# A nanobody against a helical face of a bacterial nucleotidyltransferase domain

A histidine sat in the middle of the site, on a helix that also exposed alanines and leucines between acidic residues. It belonged to the target, a bacterial nucleotidyltransferase domain-containing protein. All structures and binding outcomes described here were predicted by computer, and none was measured.

Target sequence: MISDDIREELINGLREILSEKLDSIILYGSFARGDATSESDVDIALIINTSLNDDMRNAFLHWNALMDLKYEKVFSIVDIEREQIDKWGSVLPFYKNVKNEGIVLWKAA

Starting nanobody: EVQLVESGGGVVQPGGSLRLSCAASGFTVSNEWLYWYRQAAGIERELIASIGGKNYTFYVKSVKGRFTISRDNSENTMYLQMNSLRAEDTGLYYCAKVDVYYDPSRYRLRPTKQYWGQGTLVTVSS

The predicted pose of the binder on its target:
């Protein structure tokens, strides 16, 4: 379970940077399963509607570095195009894991 | 050597405005990611605003709409315009730079060093 402070900061930061490209934010891995340790990465999947341009990716990367620094954790954040997870979500092991154990932190309306 | 010097702090009434400056030396502010943090008494420094390449800006919820970060490349200076100030905005304001390198195996930036100014005090009191 991640703290409310981390949850809010993830949602607010990612929405500000990615805006309308962001479809959903999904927590997966050990924090989603409930077996995280103090050494565990915080695993996040972003479902995006289209690929990020260079400027957005740069802003995201710098924001991610600040999150790591602030919370002294590794925020392992990957972006997945919605078409790809729709197409391969029942087939590829990584996409299956996100779908099966993921907790939706935020979803666009 | 990288140096950051904050100025512009002072005492102001609630609802008032202040403009903070962060003069940089040892690097050029253009295209750099630069940050404003603040520290209230007894609390850790908190990030409040960022400015990055092509003047991307980011604000935490508590200041969004009231504070504006900007930079002037000809003066090599970053600014924070603070409007509608509240008592809870009282604190020591720092500008910061964070050195990073890109890790292509993980598609992420790794922070390596932080630089801070000495801070400028903002007091909001009636």
């Amino acid at each position: 379970m991640i703290s409310d402070d981390i949850r809010e900061e993830l949602i607010n930061g990612l929405r500000e940077i990615l805006s309308e490209k962001l479809d959903s934010i999904i927590l997966y891995g050990s924090f989603a399963r409930g077996d995280a340790t103090s050494e565990s990465d915080v695993d996040i999947a972003l479902i995006i509607n289209t690929s990020l341009n260079d400027d957005m990716r740069n802003a995201f990367l710098h924001w991610n570095a600040l999150m790591d620094l602030k919370y002294e954790k590794v925020f392992s954040i990957v972006d997945i195009e919605r078409e790809q997870i729709d197409k391969w979500g029942s087939v590829l092991p990584f996409y299956k894991n996100v779908k099966n154990e993921g907790i939706v932190l935020w979803k666009a309306a | 050597e990288v140096q950051l010097v904050e100025s512009g702090g002072g005492v102001v009434q609630p609802g008032g405005s202040l403009r903070l400056s962060c003069a940089a030396s040892g690097f050029t502010v253009s295209n750099e990611w630069l940050y404003w943090y603040r520290q209230a008494a007894g609390i850790e420094r908190e990030l409040i605003a960022s400015i990055g390449g092509k003047n991307y800006t980011f604000y935490v919820k508590s200041v969004k709409g009231r504070f504006t970060i900007s930079r002037d490349n000809s003066e090599n200076t970053m600014y924070l315009q603070m409007n509608s100030l509240r008592a809870e905005d009282t604190g020591l304001y720092y500008c910061a730079k964070v050195d990073v390198y890109y890790d292509p195996s993980r598609y992420r930036l790794r922070p390596t060093k932080q630089y801070w100014g000495q801070g400028t005090l903002v007091t909001v009191s009636s």

Numbering runs sequentially along each chain and follows no antibody scheme. At the start, the nanobody's Trp33 in CDR1 and Leu109 in CDR3 both lay against that histidine, His62. Each variant was compared with the working design, the best one up to that point.

## CDR2 and CDR3 along the central helix

Y56N, in CDR2, gave a large predicted loss. Tyr56 had rested on the target's Asp55 and Ala59, and with asparagine the nanobody could not be placed reliably. The small amide probably could not cover the surface that the ring had.

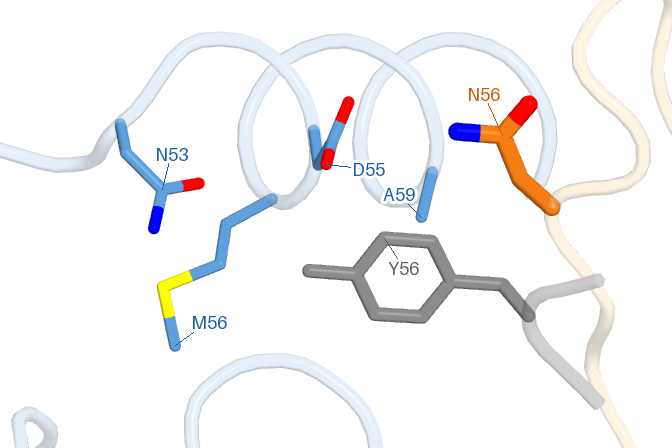
Y56N near target Asp55 and Ala59, with the old side chain gray, the new one orange and target residues blue. The close-ups each come from a single predicted structure, whose polar contacts are dashed; only those that persist from model to model count as bonds in the text.

Pairing L109N with Q114L in CDR3 also brought a large predicted loss. Leu109 had covered the target's Leu61 and His62, while Gln114 had met its Leu69. No dependable complex emerged, and the effects of the two mutations could not be separated.

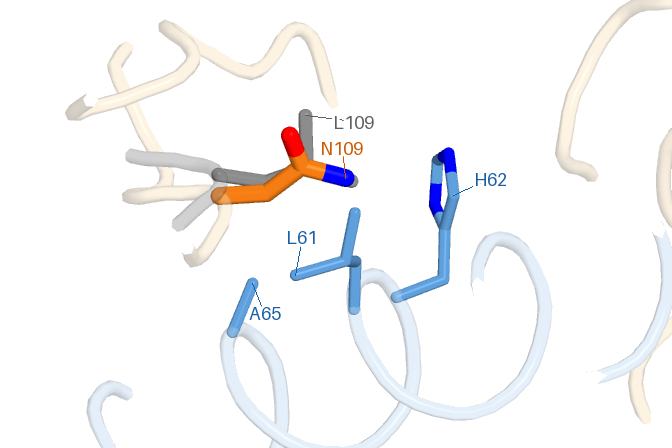
L109N beside target Leu61, His62 and Ala65.

R108K, in CDR3, produced a large predicted gain and became the working design. Lysine kept arginine's salt bridge to target Asp68, gave up a hydrogen bond to the backbone of target Phe75, and settled against target Val74. The nanobody's Arg106 and Val98 also reached the target's Val74 and Leu69, respectively, although its Trp33 lost a hydrogen bond to target Asn58. The slimmer cation may have let the loop seat more closely.

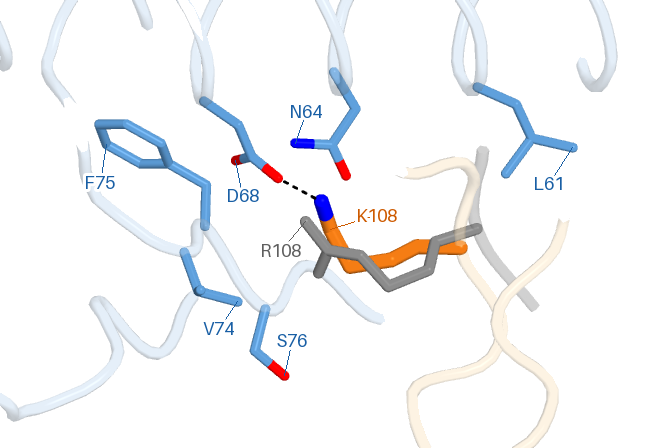
R108K among target residues including Asp68, Val74 and Phe75.

At the same position, K108N led to a large predicted loss. Lys108 had engaged the target's Asp68 and Val74, and without it the binding mode became uncertain. Since arginine and lysine both formed the salt bridge, the position appeared to need a long, positive side chain.

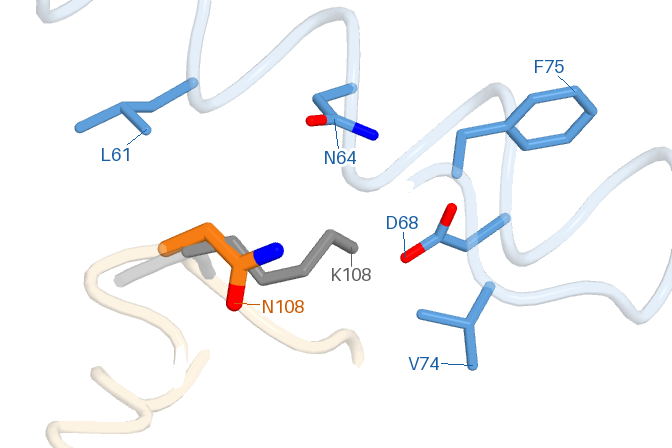
K108N near target Asp68, Val74 and Phe75.

For P111M, further along CDR3, the prediction was a large loss. Pro111 had nestled against the target's Ala65, Asp68 and Leu69, whereas the methionine variant found no convincing fit. Proline plausibly supplied both a compact nonpolar surface and a restraint on the loop's shape.

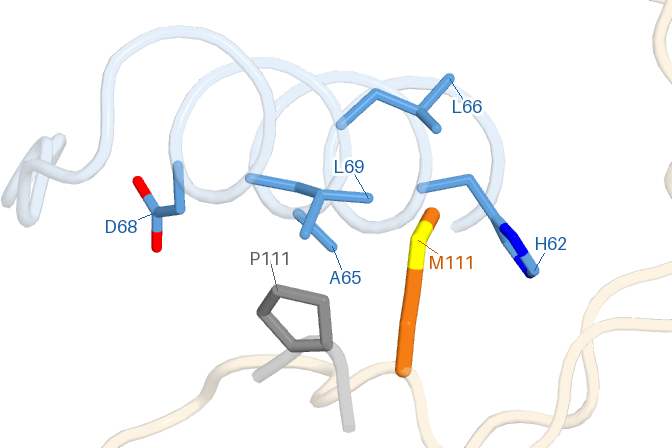
P111M facing target Ala65, Asp68 and Leu69.

Q114V, near the end of CDR3, came out as a large predicted loss. Glutamine had lain against target Leu69, which valine only grazed. The nanobody's Val98, Arg106 and Pro111 lost their respective contacts with the target's Leu69, Val74 and Asp68. New hydrogen bonds, from Trp33 to target Asn58 and from Tyr56 to the backbone of target Ile17, apparently did not make up for a looser CDR3.

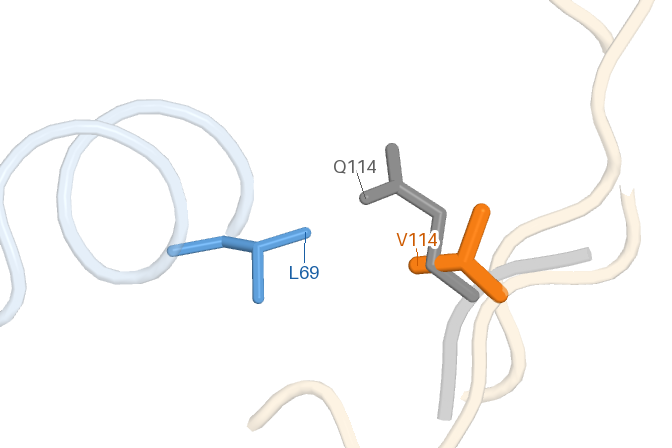
Q114V next to target Leu69.

## The CDR1 and CDR2 side

Removing a CDR2 side chain with Y56G caused a predicted loss. Glycine had nothing to replace the ring's contact with target Ala59, and the nanobody's Phe58 came away from target Ile17. As with asparagine earlier, the result suggested that the ring helped support this edge of the interface.

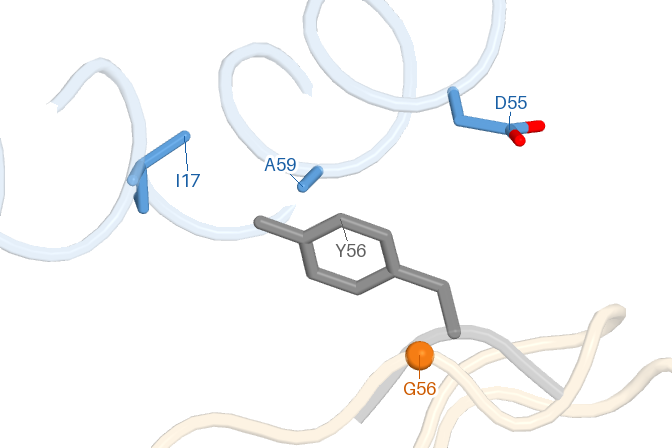
Y56G with target Ile17, Asp55 and Ala59.

Y35V, in CDR1, likewise registered a predicted loss. Tyr35 had leaned on target Leu66, but valine made no lasting contact and the nanobody shifted. Its Trp33 moved from the target's Asn58 and Ala59 to Ala65 and Leu66, its Ser50 met that same leucine, and its Lys54 lost a salt bridge to target Asp55. The tyrosine's bulk may have held the nanobody in register along the helix.

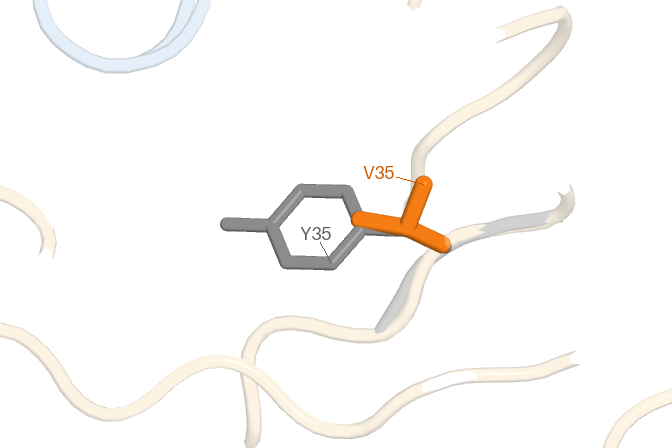
Y35V, with the earlier nanobody superimposed on the new pose.

G53D, in CDR2, left predicted binding about the same and was not kept at this stage. Glycine had made no stable contact, and aspartate only brushed target Asn58, seemingly too lightly to matter.

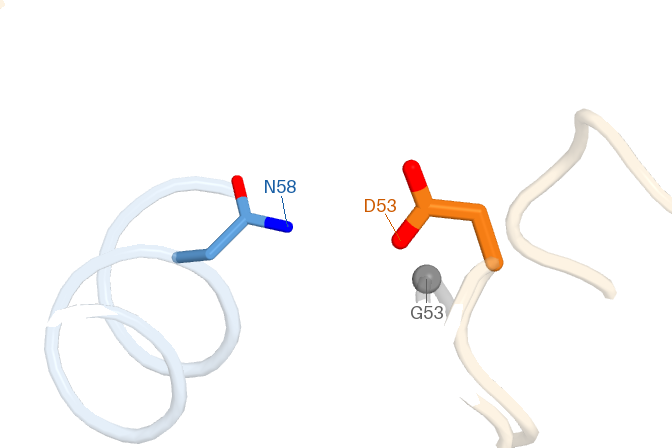
G53D beside target Asn58.

The CDR1 mutation N31D was neutral in the prediction. Neither side chain held a contact with the target, which probably explained why the added charge had little effect.

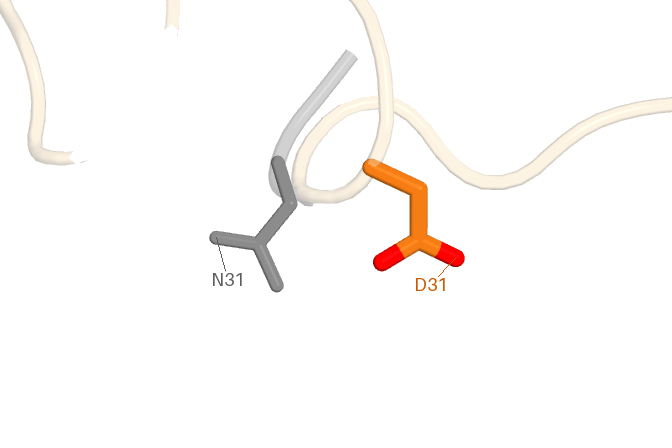
N31D, with no target residue near enough to be drawn.

With Y59N in CDR2, predicted binding was essentially unchanged. Both residues merely skimmed target Glu16. The salt bridge from the nanobody's Lys54 to target Asp55 disappeared, suggesting that this pair was dispensable here.

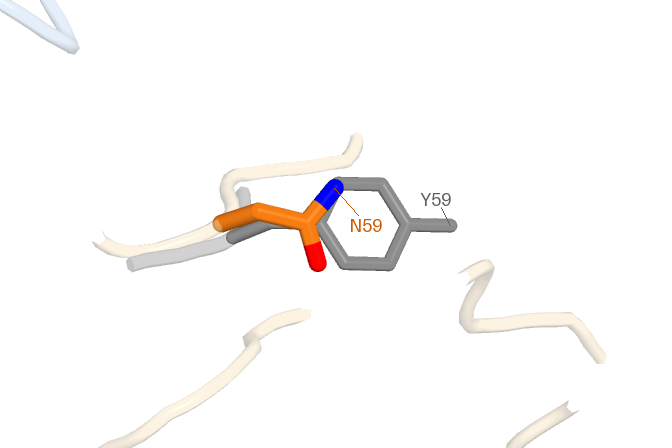
Y59N, shown without target residues because none lay close enough.

Together, W33F in CDR1 and V100I in CDR3 gave a large predicted loss. Trp33 had spanned the target's Asn58, Ala59 and His62 and hydrogen-bonded to the histidine, while Val100 had hardly reached the target's His62 and Ala65. The variant had no trustworthy placement. Phenylalanine's smaller ring and missing hydrogen-bond donor offered a likely cause, but V100I could have contributed.

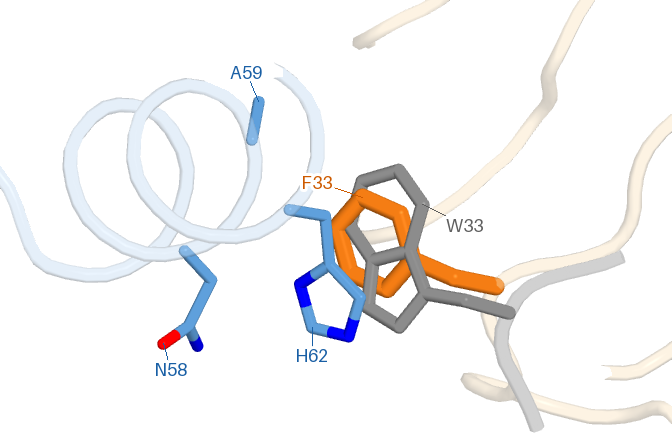
W33F facing target Asn58, Ala59 and His62.

Back in CDR2, Y59D made no appreciable difference to the prediction. Aspartate, like tyrosine, stayed at the fringe of target Glu16. The nanobody's Tyr56 gained a hydrogen bond to the backbone of target Ile17, and its Lys54 again parted from target Asp55. Position 59 looked peripheral, and its tyrosine was retained.

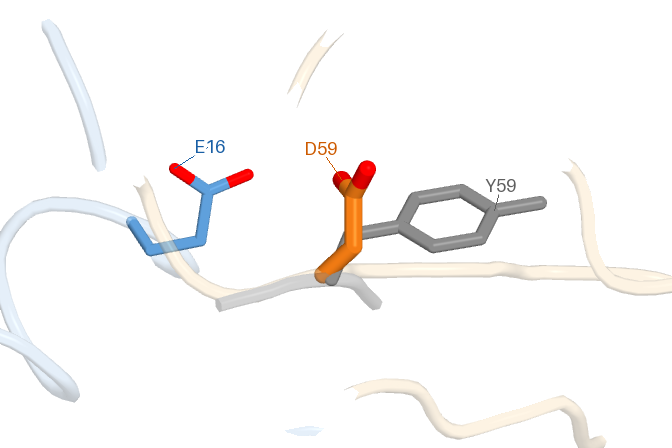
Y59D near target Glu16.

## From target Asp55 to Leu69, and the neighboring helix

Combining G53D in CDR2 with Q114T in CDR3 yielded a predicted gain, and both entered the working design. Where glycine had offered nothing, Asp53 now hydrogen-bonded to target Asn58. Thr114 kept only a glancing contact with target Leu69, while the nanobody's Val98 left that leucine and its Pro111 left target Asp68. G53D alone had been neutral, which pointed to threonine or to the combination. The contacts did not explain why threonine fared so differently from the similarly shaped valine.

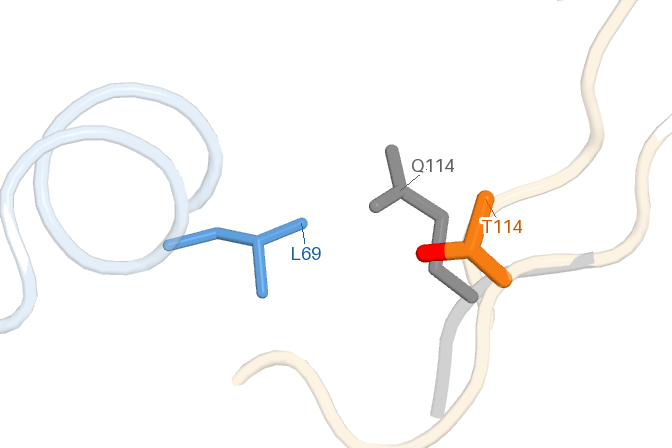
Q114T next to target Leu69.

K54N in CDR2, made alongside L109T in CDR3, resulted in a large predicted loss. Lys54 had paired with target Asp55 and Leu109 had covered the target's Leu61 and His62, but the new complex was too uncertain to interpret. That salt bridge had lapsed before at no evident cost, so suspicion fell on losing the leucine, although no variant isolated it.

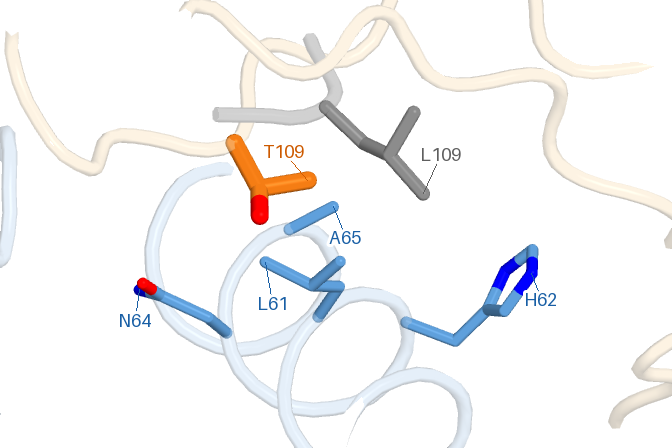
L109T among target Leu61, His62, Asn64 and Ala65.

F58Q in CDR2 with P104S in CDR3 held the prediction level, and neither was adopted. Phe58 had touched the target's Gly13, Glu16, Ile17 and Trp63, of which glutamine kept only Ile17. Position 104 stayed out of steady contact. The nanobody's Trp33 slipped off target Asn58, while its Val98 and Pro111 regained the target's Leu69 and Asp68, perhaps in compensation.

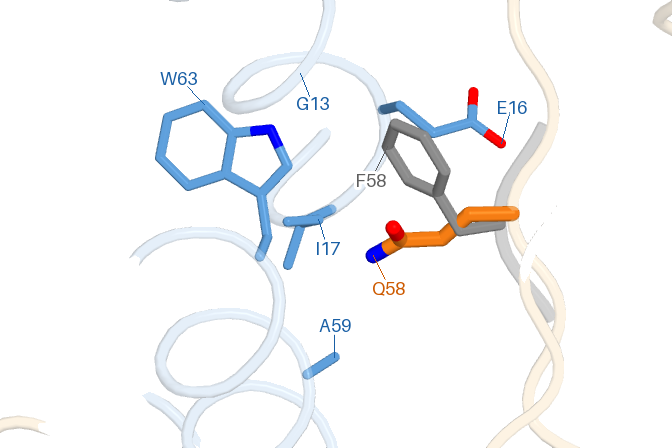
F58Q near target Gly13, Glu16, Ile17 and Trp63.

W33N, in CDR1, brought a large predicted loss. Without the indole that had lain across the target's Asn58, Ala59 and His62, no reliable binding mode was found. Asparagine can also donate a hydrogen bond, so the reach and broad face of tryptophan probably mattered.

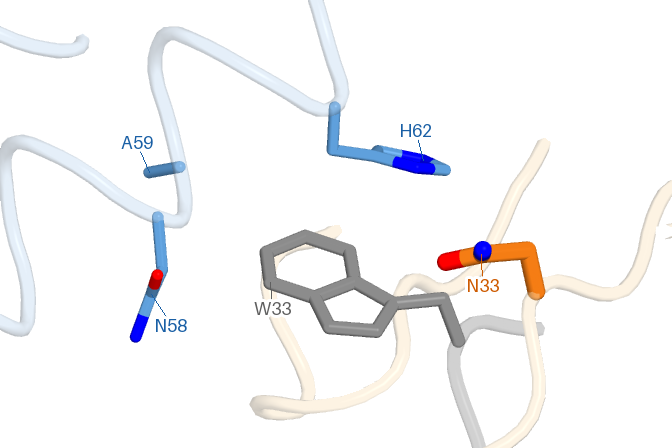
W33N opposite target Asn58, Ala59 and His62.

## CDR3 at the edge of the site

R110F, in CDR3, gave a predicted gain and was carried forward. Arginine had made no persistent contact, whereas phenylalanine lay against target Val74, taking over that contact from the nanobody's Lys108. Its Val98 and Pro111 also returned to the target's Leu69 and Asp68. A nonpolar ring presumably suited the valine better than a charged side chain did.

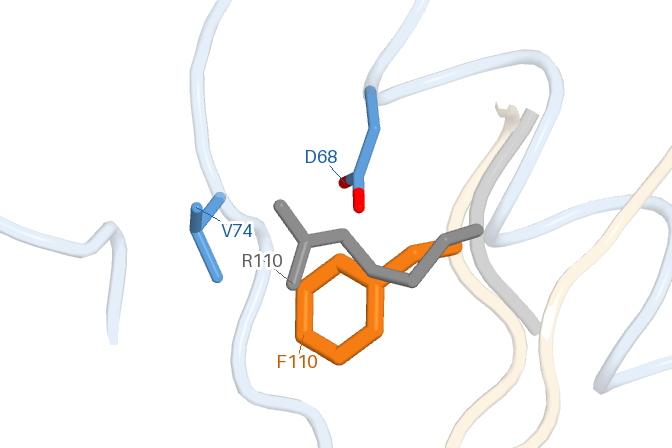
R110F beside target Asp68 and Val74.

In the same loop, Y107N showed neither a predicted gain nor a loss and was set aside. Tyrosine had only grazed target Leu61, and asparagine touched the target's Arg57 and Leu61 just as faintly, consistent with a marginal position.

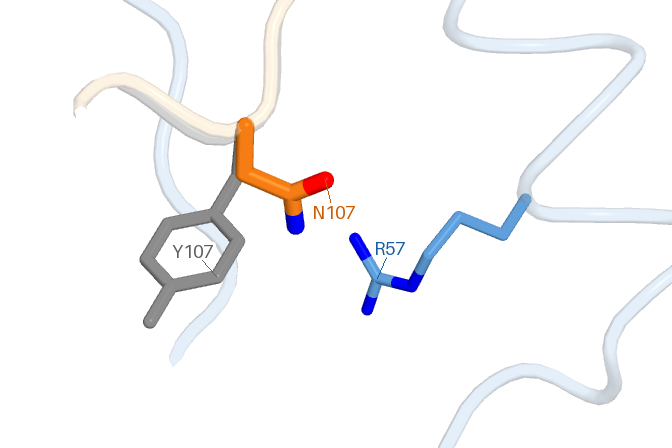
Y107N near target Arg57.

## The whole interface

The best design overall carried G53D, R108K, R110F and Q114T. It showed a large predicted gain over the start, and its interface was modelled with confidence.

Final nanobody: EVQLVESGGGVVQPGGSLRLSCAASGFTVSNEWLYWYRQAAGIERELIASIGDKNYTFYVKSVKGRFTISRDNSENTMYLQMNSLRAEDTGLYYCAKVDVYYDPSRYKLFPTKTYWGQGTLVTVSS

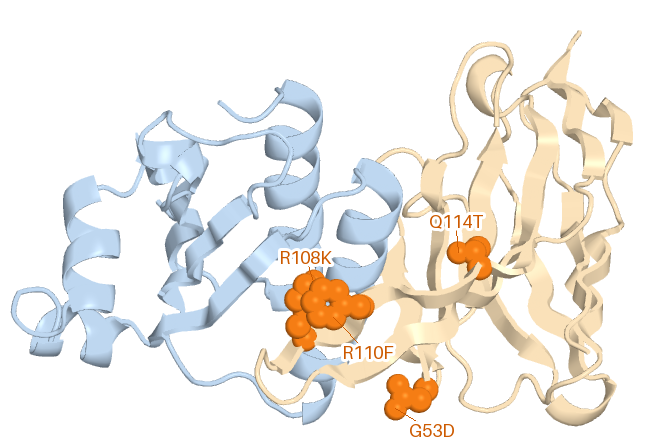
The final complex, with the target pale blue, the nanobody pale orange and side chains that differ from the start as orange spheres.

The predictions favored a binder that surrounded target His62 with tryptophan at position 33 and, on the evidence of paired mutations, leucine at 109. Along the same helix, they favored Tyr56 on target Ala59, Tyr35 on target Leu66 and a compact Pro111 against the target's Ala65 and Leu69. Target Asp68 was best served by a positive residue at 108, with lysine ahead of arginine, and target Val74 by phenylalanine at 110. Asp53 and Thr114 were supported only as a pair.

Binder positions 31, 58, 59, 104 and 107 tolerated the polar replacements tried. The predictions argued against shrinking the aromatics at 33, 35 or 56, removing the charge at 108, making 109 small and polar, or placing methionine at 111 or valine at 114.